# Designing a nanobody against YhbY

The target is the ribosome assembly RNA-binding protein YhbY from a Porticoccaceae bacterium.

Target sequence: MCTNNISKKYLRSLGHKLKPIVFISKNGLSENIKTEIVDAIERHELIKIKIASNCRVEKSRLSKQICEENNAKLIQEIGSIILIFRSSHNPNPKLSNLLRMRDKT

Starting nanobody, numbered sequentially along the chain: DVQLVESGGGVVQPGGSLRLSCVASGYTVSDAVNGWYRQAPGKEREKVAHIFSDGQTYYADSAKGRFTISRDESKNTVYLQMNSLRPEDTAAYYCRALVRRNYEAYWGQGTLVTVSS

A model of the two together, with the target as the first chain:
């Protein structure tokens, strides 16, 4: 699947309906959290991650690291929340936030 | 059911190479996120590399440039080619899979790598 055909504007519109499913504590990106993010983005393709407001690592550095580690695009930053996207090879239409939210209008 | 069996560990001198194999059963390796993790004595387990279902890869900084993750669908096997090994690479290495069928994670039992003269 070619991700270049999916606009950031469309992904932001889907993202407005999502709640964060990964939470990064003040101590930043632990090995368990790194694994959680890989699993979540493979499962859902489009996810929100909440970064604790007292996180010792700067949000912009953390979001860059997360996107690089997961080959993901940063779609939006909203306060303490980031929205990231990565197409998976064979997404499950019931779990992919891209597919399950398609044609809701 | 899903099983992951690692092999290829051993004792090697600094600068040497090893290829780890993870033979998978119960799923097709391209239908999962497969990864290699390691745990040295007294340390937390850490990710070394992963390969997404579409074939894109990630490497931890400690592995980048020296290790290569790959898979072979015909043998249903995931590999970690480790080159230019250092004493700090000494650890138990574990194969992990997040299987798309049920989105559950599975671990192998591990294979020991020792890098020493």
């Amino acid at each position: 699947m070619c991700t270049n055909n999916i606009s950031k504007k469309y992904l932001r519109s889907l993202g407005h309906k999502l709640k964060p499913i990964v939470f990064i504590s003040k101590n930043g990106l632990s090995e368990n959290i790194k694994t959680e993010i890989v699993d979540a983005i493979e499962r859902h393709e489009l996810i929100k991650i909440k970064i604790a407001s007292n996180c010792r690592v700067e949000k912009s550095r953390l979001s860059k690291q997360i996107c690089e580690e997961n080959n993901a695009k940063l779609i939006q930053e909203i306060g303490s929340i980031i929205l990231i996207f990565r197409s998976s090879h064979n997404p499950n239409p019931k779990l992919s936030n891209l597919l399950r939210m398609r044609d809701k209008t | 059911d899903v099983q992951l069996v690692e092999s290829g560990g051993g004792v090697v001198q600094p600068g040497g190479s090893l290829r780890l194999s993870c033979v998978a059963s119960g799923y097709t390796v391209s239908d999962a996120v497969n990864g290699w993790y390691r745990q040295a004595p007294g340390k937390e387990r850490e990710k070394v590399a992963h390969i997404f279902s579409d074939g894109q890869t990630y490497y931890a900084d400690s592995a980048k440039g020296r290790f290569t993750i790959s898979r072979d669908e015909s043998k249903n096997t995931v590999y970690l080619q480790m080159n230019s090994l250092r004493p700090e690479d000494t650890a138990a290495y574990y194969c992990r899979a997040l299987v798309r069928r049920n989105y559950e994670a599975y671990w192998g039992q591990g294979t020991l790598v020792t890098v020493s003269s």

All structures and binding outcomes here are computed by a prediction model, with nothing measured at the bench.

## 1. p.Gln56Lys

Gln56, in the binder's CDR2, rests against target Asn71. Does p.Gln56Lys favour or disfavour binding?

By prediction it does neither, so the starting design remains the parent sequence. Lys56 only grazes target Asn71 and Arg86, while binder Arg100 gains a salt bridge to target Glu42, perhaps compensating.

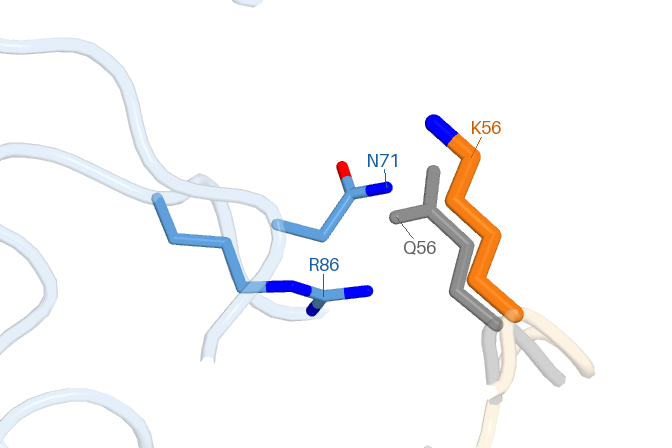
The p.Gln56Lys change beside target Asn71 and Arg86, with the old side chain gray, the new one orange and target residues blue. In every panel, a dashed line is a polar contact in that particular model; the discussion ignores those that don't recur across predictions.

## 2. p.Tyr103Ile

Tyr103 in CDR3 lies against target Arg43, Asn92 and Leu95, and its backbone hydrogen-bonds to that arginine. Would we regret ordering p.Tyr103Ile?

Probably; predicted binding gets far worse, and we keep tyrosine. The model cannot place this variant reliably, leaving no contacts to explain the loss.

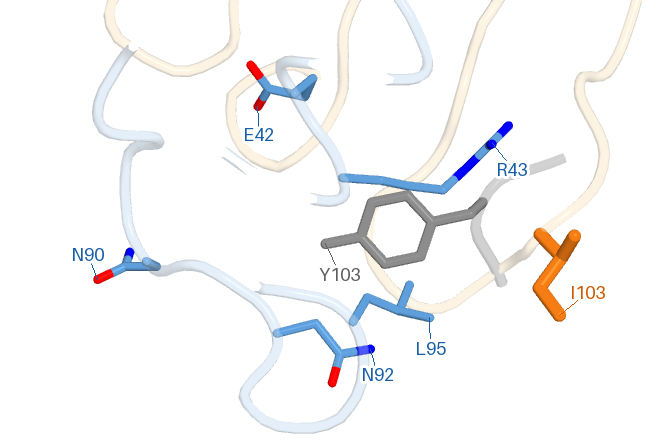
The p.Tyr103Ile change near target Glu42, Arg43, Asn90, Asn92 and Leu95.

## 3. p.Tyr58Glu

Tyr58 in CDR2 leans on target Glu69. Is p.Tyr58Glu a gain, a loss or neutral?

A large predicted loss, so the parent sequence stands. No dependable pose emerges, though repulsion between the two glutamates is a plausible cause.

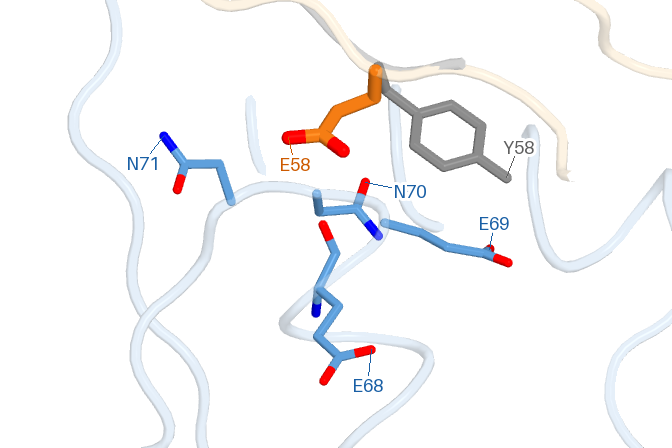
The p.Tyr58Glu change beside target Glu68, Glu69, Asn70 and Asn71.

## 4. p.Leu98Phe

Leu98 in CDR3 touches target Asp39 and Glu42. Is the p.Leu98Phe variant a stronger binder?

Yes, it is predicted to be stronger, and it becomes the parent sequence. Phe98 keeps both contacts and reaches target Arg43, while binder Arg100 settles against target Glu42 in a salt bridge. The broader ring probably covers this helix more fully.

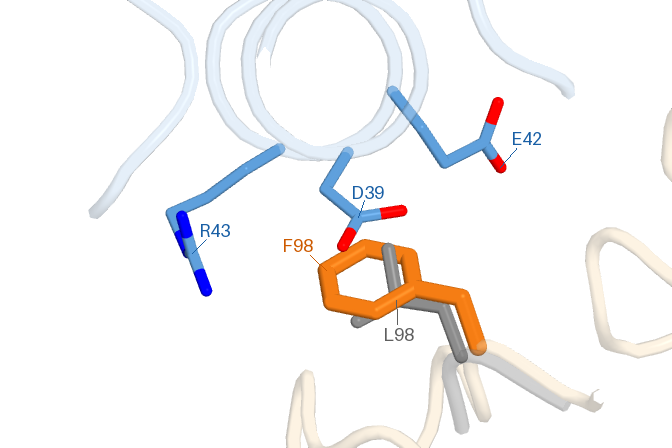
The p.Leu98Phe change with target Asp39, Glu42 and Arg43.

## 5. p.Ser53Gly + p.Tyr103Arg

Ser53 in CDR2 now brushes target Glu42 and His89, while binder Tyr103 still meets target Arg43, Asn92 and Leu95. Does p.Ser53Gly + p.Tyr103Arg help or hinder binding?

It hinders modelled binding and is dropped. Gly53 just skims target His89, and Arg103 retains only target Leu95. Losing the hydrogen bond to target Arg43 may matter, but either change could be responsible.

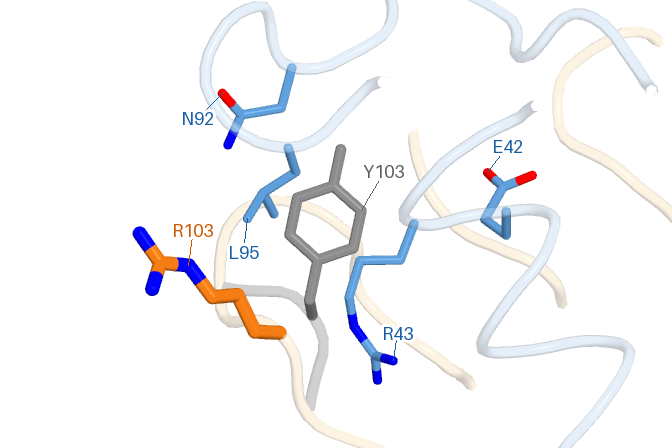
The p.Tyr103Arg change near target Glu42, Arg43, Asn92 and Leu95.

## 6. p.Asp54Thr

Asp54 in CDR2 forms a salt bridge with target Arg86. Is p.Asp54Thr an order we would regret?

Probably; computed binding falls sharply, and the parent sequence stays. Thr54 rests on target Ser88 instead, and binder Arg100 loses its packing against target Glu42. In this background, nothing appears to make up for the missing bridge.

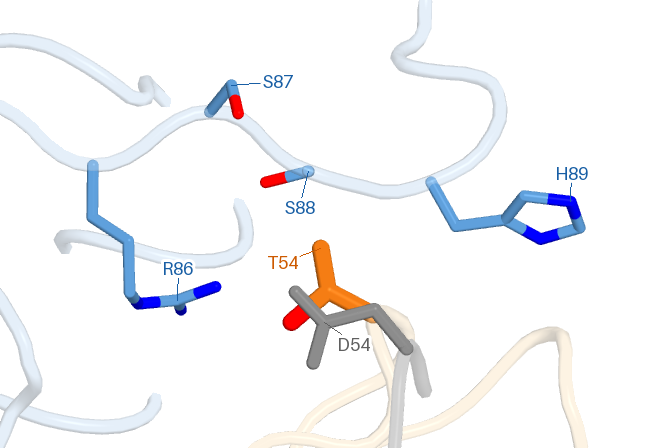
The p.Asp54Thr change beside target Arg86, Ser87, Ser88 and His89.

## 7. p.Phe98Leu + p.Tyr103Arg

In CDR3, Phe98 covers target Asp39, Glu42 and Arg43, and Tyr103 meets target Arg43, Asn92 and Leu95. Should we call p.Phe98Leu + p.Tyr103Arg a gain, a loss or neutral?

A large predicted loss, and we discard it. There is no trustworthy pose, but undoing the helpful phenylalanine may compound a poor fit for Arg103.

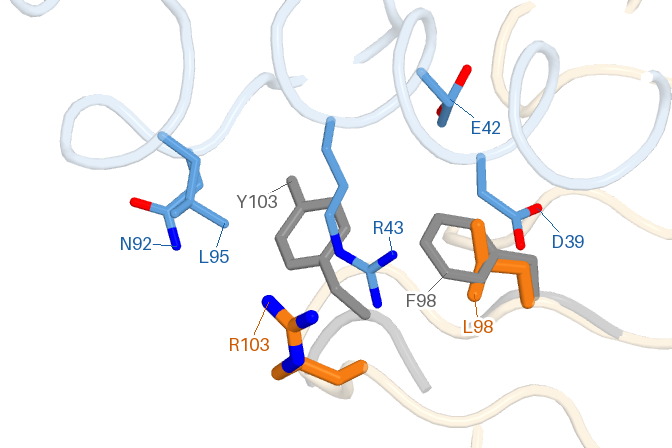
The p.Phe98Leu + p.Tyr103Arg changes with target Asp39, Glu42, Arg43, Asn92 and Leu95.

## 8. p.Arg96Tyr + p.Arg100Tyr

In CDR3, Arg96 pairs with target Asp39, while Arg100 pairs with target Glu42 and hydrogen-bonds to the target backbone at His89 and Asn90. Does p.Arg96Tyr + p.Arg100Tyr bind more strongly?

No, it is predicted to be far weaker, and both arginines stay. Its placement is uncertain, but neutral tyrosines cannot form either salt bridge, which likely contributes.

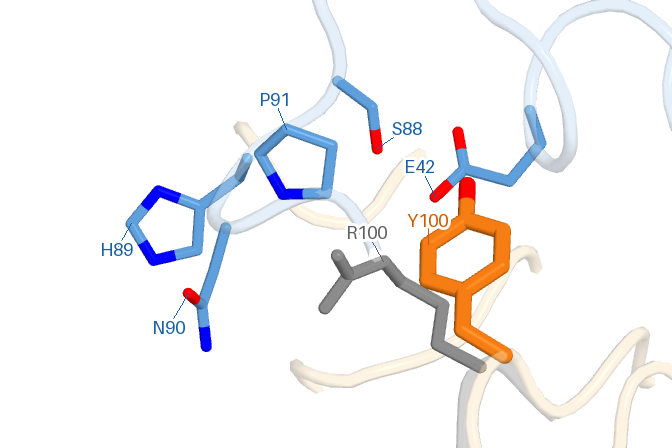
The p.Arg100Tyr change, overlaid on the parent's pose, near target Glu42, His89 and Asn90.

## 9. p.Ser53His + p.Tyr103Phe

Binder Ser53 lightly touches target Glu42 and His89, and binder Tyr103 sits against target Arg43, Asn92 and Leu95. Is p.Ser53His + p.Tyr103Phe favourable for binding?

It is strongly unfavourable in the model and is set aside. Without a reliable pose, we cannot separate possible crowding by histidine from the loss of tyrosine's hydroxyl.

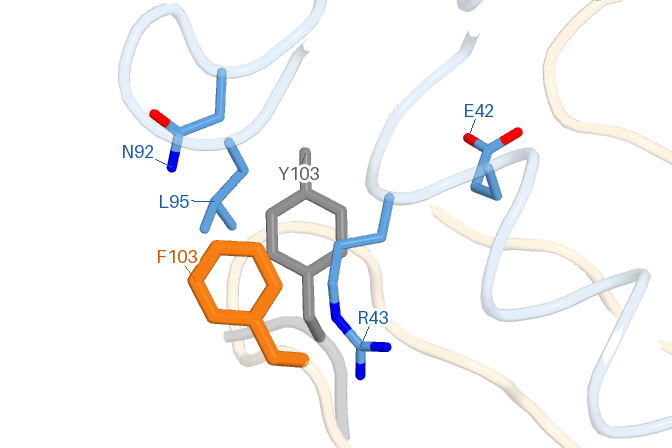
The p.Tyr103Phe change, overlaid on the parent's pose, near target Glu42, Arg43, Asn92 and Leu95.

## 10. p.Phe52Met + p.Gln56Asp

In CDR2, Phe52 nestles against target Val38, Asn70 and Arg86, and Gln56 hydrogen-bonds to target Asn71. Would we be sorry to order p.Phe52Met + p.Gln56Asp?

Probably; expected binding is much worse, so neither is kept. Asp56 preserves the hydrogen bond and adds a salt bridge to target Arg86, but Met52 loses target Asn70. The ring may be worth more than the new bridge, although neither change is tested alone.

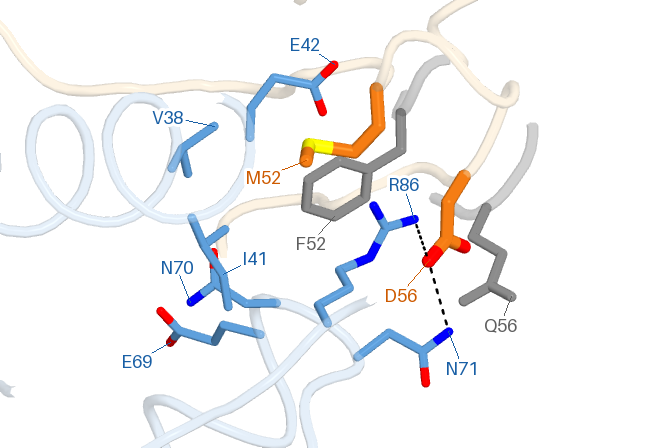
The p.Phe52Met + p.Gln56Asp changes with target Val38, Asn70, Asn71 and Arg86.

## 11. p.Asp54Thr + p.Tyr103Lys

Binder Asp54 bridges to target Arg86, and binder Tyr103 contacts target Arg43, Asn92 and Leu95. Where does p.Asp54Thr + p.Tyr103Lys fall: gain, loss or neutral?

A predicted gain, giving us a new parent sequence. Thr54 meets target Ser88, and Lys103 hardly reaches target Arg43. Elsewhere, binder Ser53 gains hydrogen bonds to target Glu42 and His89, binder His50 meets target Val38, and framework Glu46 and Lys47 release target Glu31.

Since p.Asp54Thr alone fares badly, Lys103 makes the difference in this background, perhaps by letting the binder shift toward its CDR2 contacts.

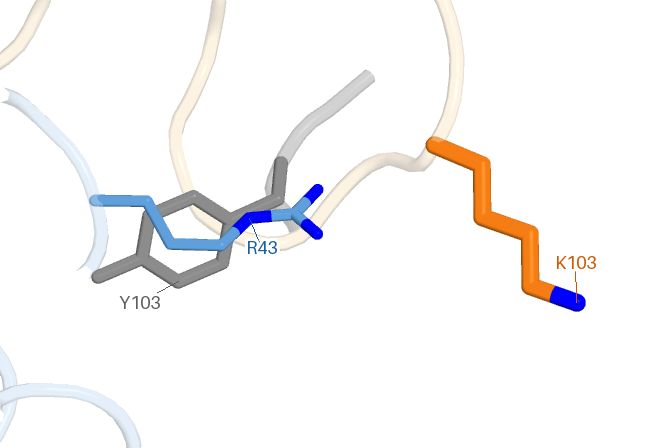
The p.Tyr103Lys change beside target Arg43, with the old binder overlaid on the new pose.

## 12. p.Ser53Arg + p.Tyr58Thr

In CDR2, Ser53 now hydrogen-bonds to target Glu42 and the backbone of target His89, while Tyr58 rests on target Glu69. Is p.Ser53Arg + p.Tyr58Thr a tighter binder?

No, it is modelled as far weaker, and we pass it over. No convincing pose results; arginine may be too long for the serine's niche.

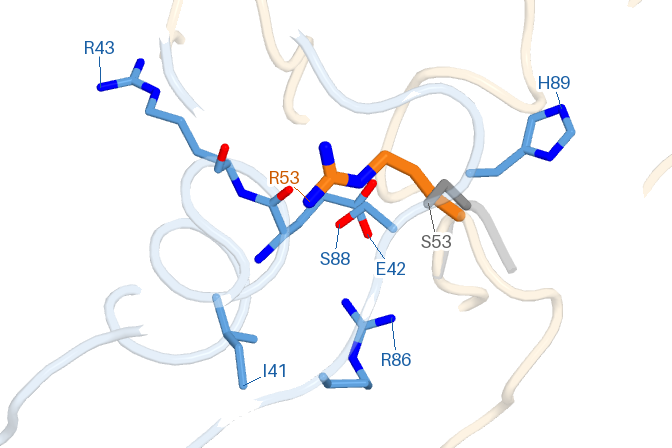
The p.Ser53Arg change, overlaid on the parent's pose, near target Glu42, Arg86, Ser88 and His89.

## 13. p.Ser53Lys + p.Asn102Asp

Binder Ser53 links target Glu42 and His89, and Asn102 in CDR3 grazes target Arg43. Does p.Ser53Lys + p.Asn102Asp favour or disfavour binding?

It heavily disfavours predicted binding and is not retained. The new charges look complementary to the target, yet the model finds no secure placement. Lysine may disrupt the serine's hydrogen bonds, though Asp102 could also contribute.

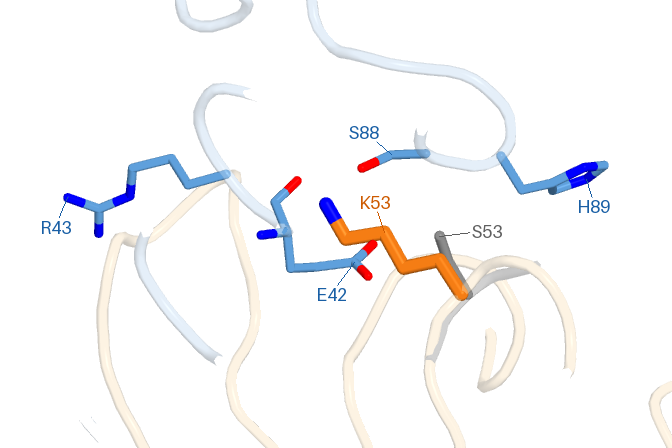
The p.Ser53Lys change, overlaid on the parent's pose, near target Glu42, Arg43, Ser88 and His89.

## 14. p.Ser53Thr + p.Arg101Ser

Binder Ser53 holds target Glu42 and His89, while Arg101 in CDR3 only skims target Arg43 and Leu95. Would ordering p.Ser53Thr + p.Arg101Ser bring regret?

Probably; computed binding is far worse, leaving the parent sequence in place. Thr53 keeps the hydrogen bonds, binder Lys103 closes on target Arg43, and Ser101 makes no lasting contact. These contacts do not explain the drop, though removing a positive charge might.

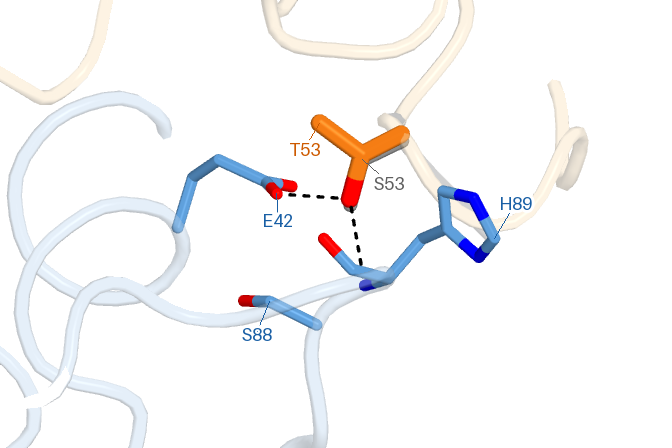
The p.Ser53Thr change with target Glu42, Ser88 and His89.

## 15. p.Ser53Val + p.Arg101Thr

Again binder Ser53 bonds to target Glu42 and His89, and binder Arg101 brushes target Arg43 and Leu95. Is p.Ser53Val + p.Arg101Thr a gain, a loss or neutral?

A large modelled loss, so neither carries forward. Val53 touches target Glu42 without the hydrogen bonds, and Thr101 grazes target Arg43, Asn92 and Leu95. Both the missing hydroxyl and the missing arginine may count.

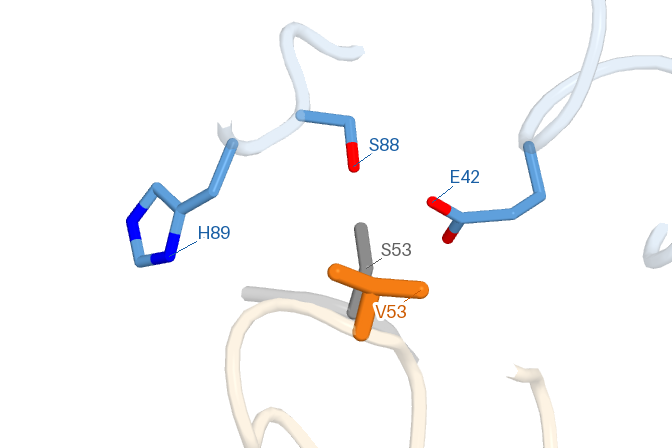
The p.Ser53Val change with target Glu42, Ser88 and His89.

## 16. p.Ser53Thr + p.Tyr58Gly

Binder Ser53 joins target Glu42 and His89, and binder Tyr58 lies on target Glu69. Is p.Ser53Thr + p.Tyr58Gly a stronger binder?

Yes, stronger by prediction, and it becomes the parent sequence. Thr53 keeps the hydrogen bonds and adds packing against target Glu42. Gly58 scarcely touches target Glu69, while framework Glu44 and Glu46 meet target Glu31, the latter bringing like charges close. Removing the ring may let the binder resettle, but credit belongs to the pair.

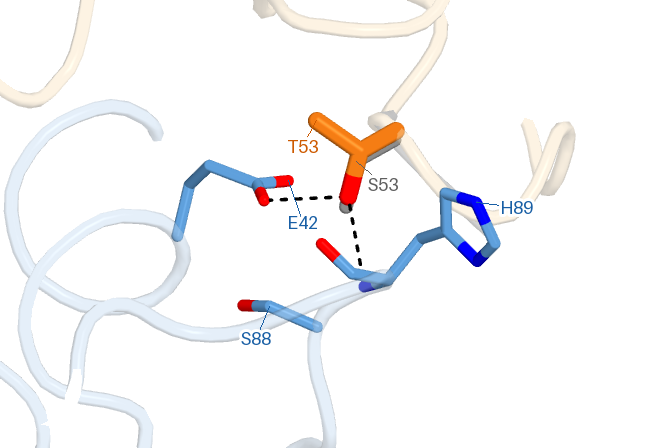
The p.Ser53Thr change beside target Glu42, Ser88 and His89.

## 17. p.Gln56Trp

Binder Gln56 now lies against target Asn71 and Arg86, hydrogen-bonding to the latter. Does p.Gln56Trp work for or against binding?

Strongly against, the model predicts, so glutamine stays. Trp56 retains only target Asn71, and framework Lys47 leaves target Lys34. The bulky ring probably cannot stand in for the amide beside target Arg86.

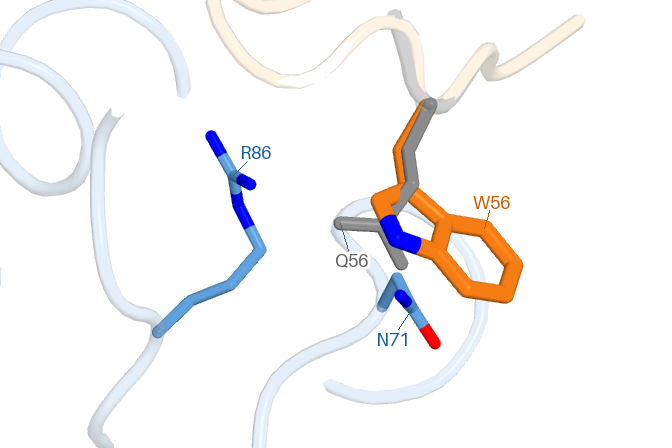
The p.Gln56Trp change with target Asn71 and Arg86.

## 18. p.Thr53Ile + p.Arg100Leu

Binder Thr53 and Arg100 both bond to target Glu42 and His89, and the arginine also to target Arg43 and Asn90. Would we regret p.Thr53Ile + p.Arg100Leu?

Probably; predicted binding is far worse, and the parent sequence holds. Ile53 merely touches target Glu42, Leu100 merely touches target Arg43, and binder Thr54 loses its hydrogen bond to target Arg86. Hydrocarbon side chains seem ill suited to this polar patch.

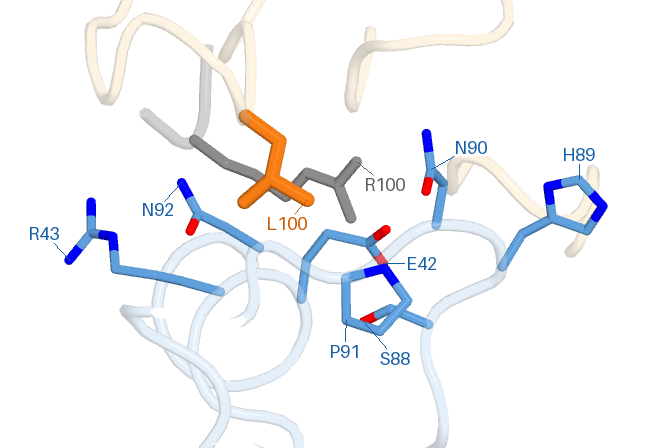
The p.Arg100Leu change near target Glu42, Arg43, His89 and Asn90.

## What does this target want from a binder?

The best design is variant 16, carrying p.Ser53Thr + p.Asp54Thr + p.Tyr58Gly + p.Leu98Phe + p.Tyr103Lys. It is predicted to bind far better than the start, with a confidently modelled interface.

Final sequence: DVQLVESGGGVVQPGGSLRLSCVASGYTVSDAVNGWYRQAPGKEREKVAHIFTTGQTGYADSAKGRFTISRDESKNTVYLQMNSLRPEDTAAYYCRAFVRRNKEAYWGQGTLVTVSS

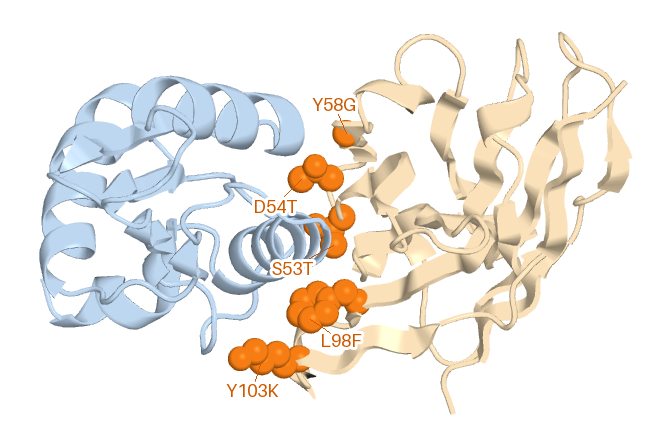
The final complex, with the target pale blue, the binder pale orange and side chains that differ from the start as orange spheres.

The predictions favour a polar network around the target's Asp39 and Glu42. Binder Arg96 and Arg100 supply the salt bridges, and a small hydroxyl-bearing residue at binder position 53 ties target Glu42 to the His89 backbone. Aromatic rings accompany this network: binder Phe98 over target Asp39 and Arg43, and binder Phe52 against target Val38, Ile41, Glu42, Asn70 and Arg86. Neutral, polar Thr54 and Gln56 on the binder hydrogen-bond to target Arg86, while framework Tyr37 bonds to target Thr35.

On the binder, the predictions disfavour Glu58, Trp56 and Ile103, each tested alone. They also disfavour variants with bulky or nonpolar residues at 53, or lacking the CDR3 arginines at 96, 100 or 101, although that evidence comes from paired changes. Some preferences depend on company: Thr54 is favoured alongside Lys103, and Thr53 alongside Gly58, so each pair is best carried together.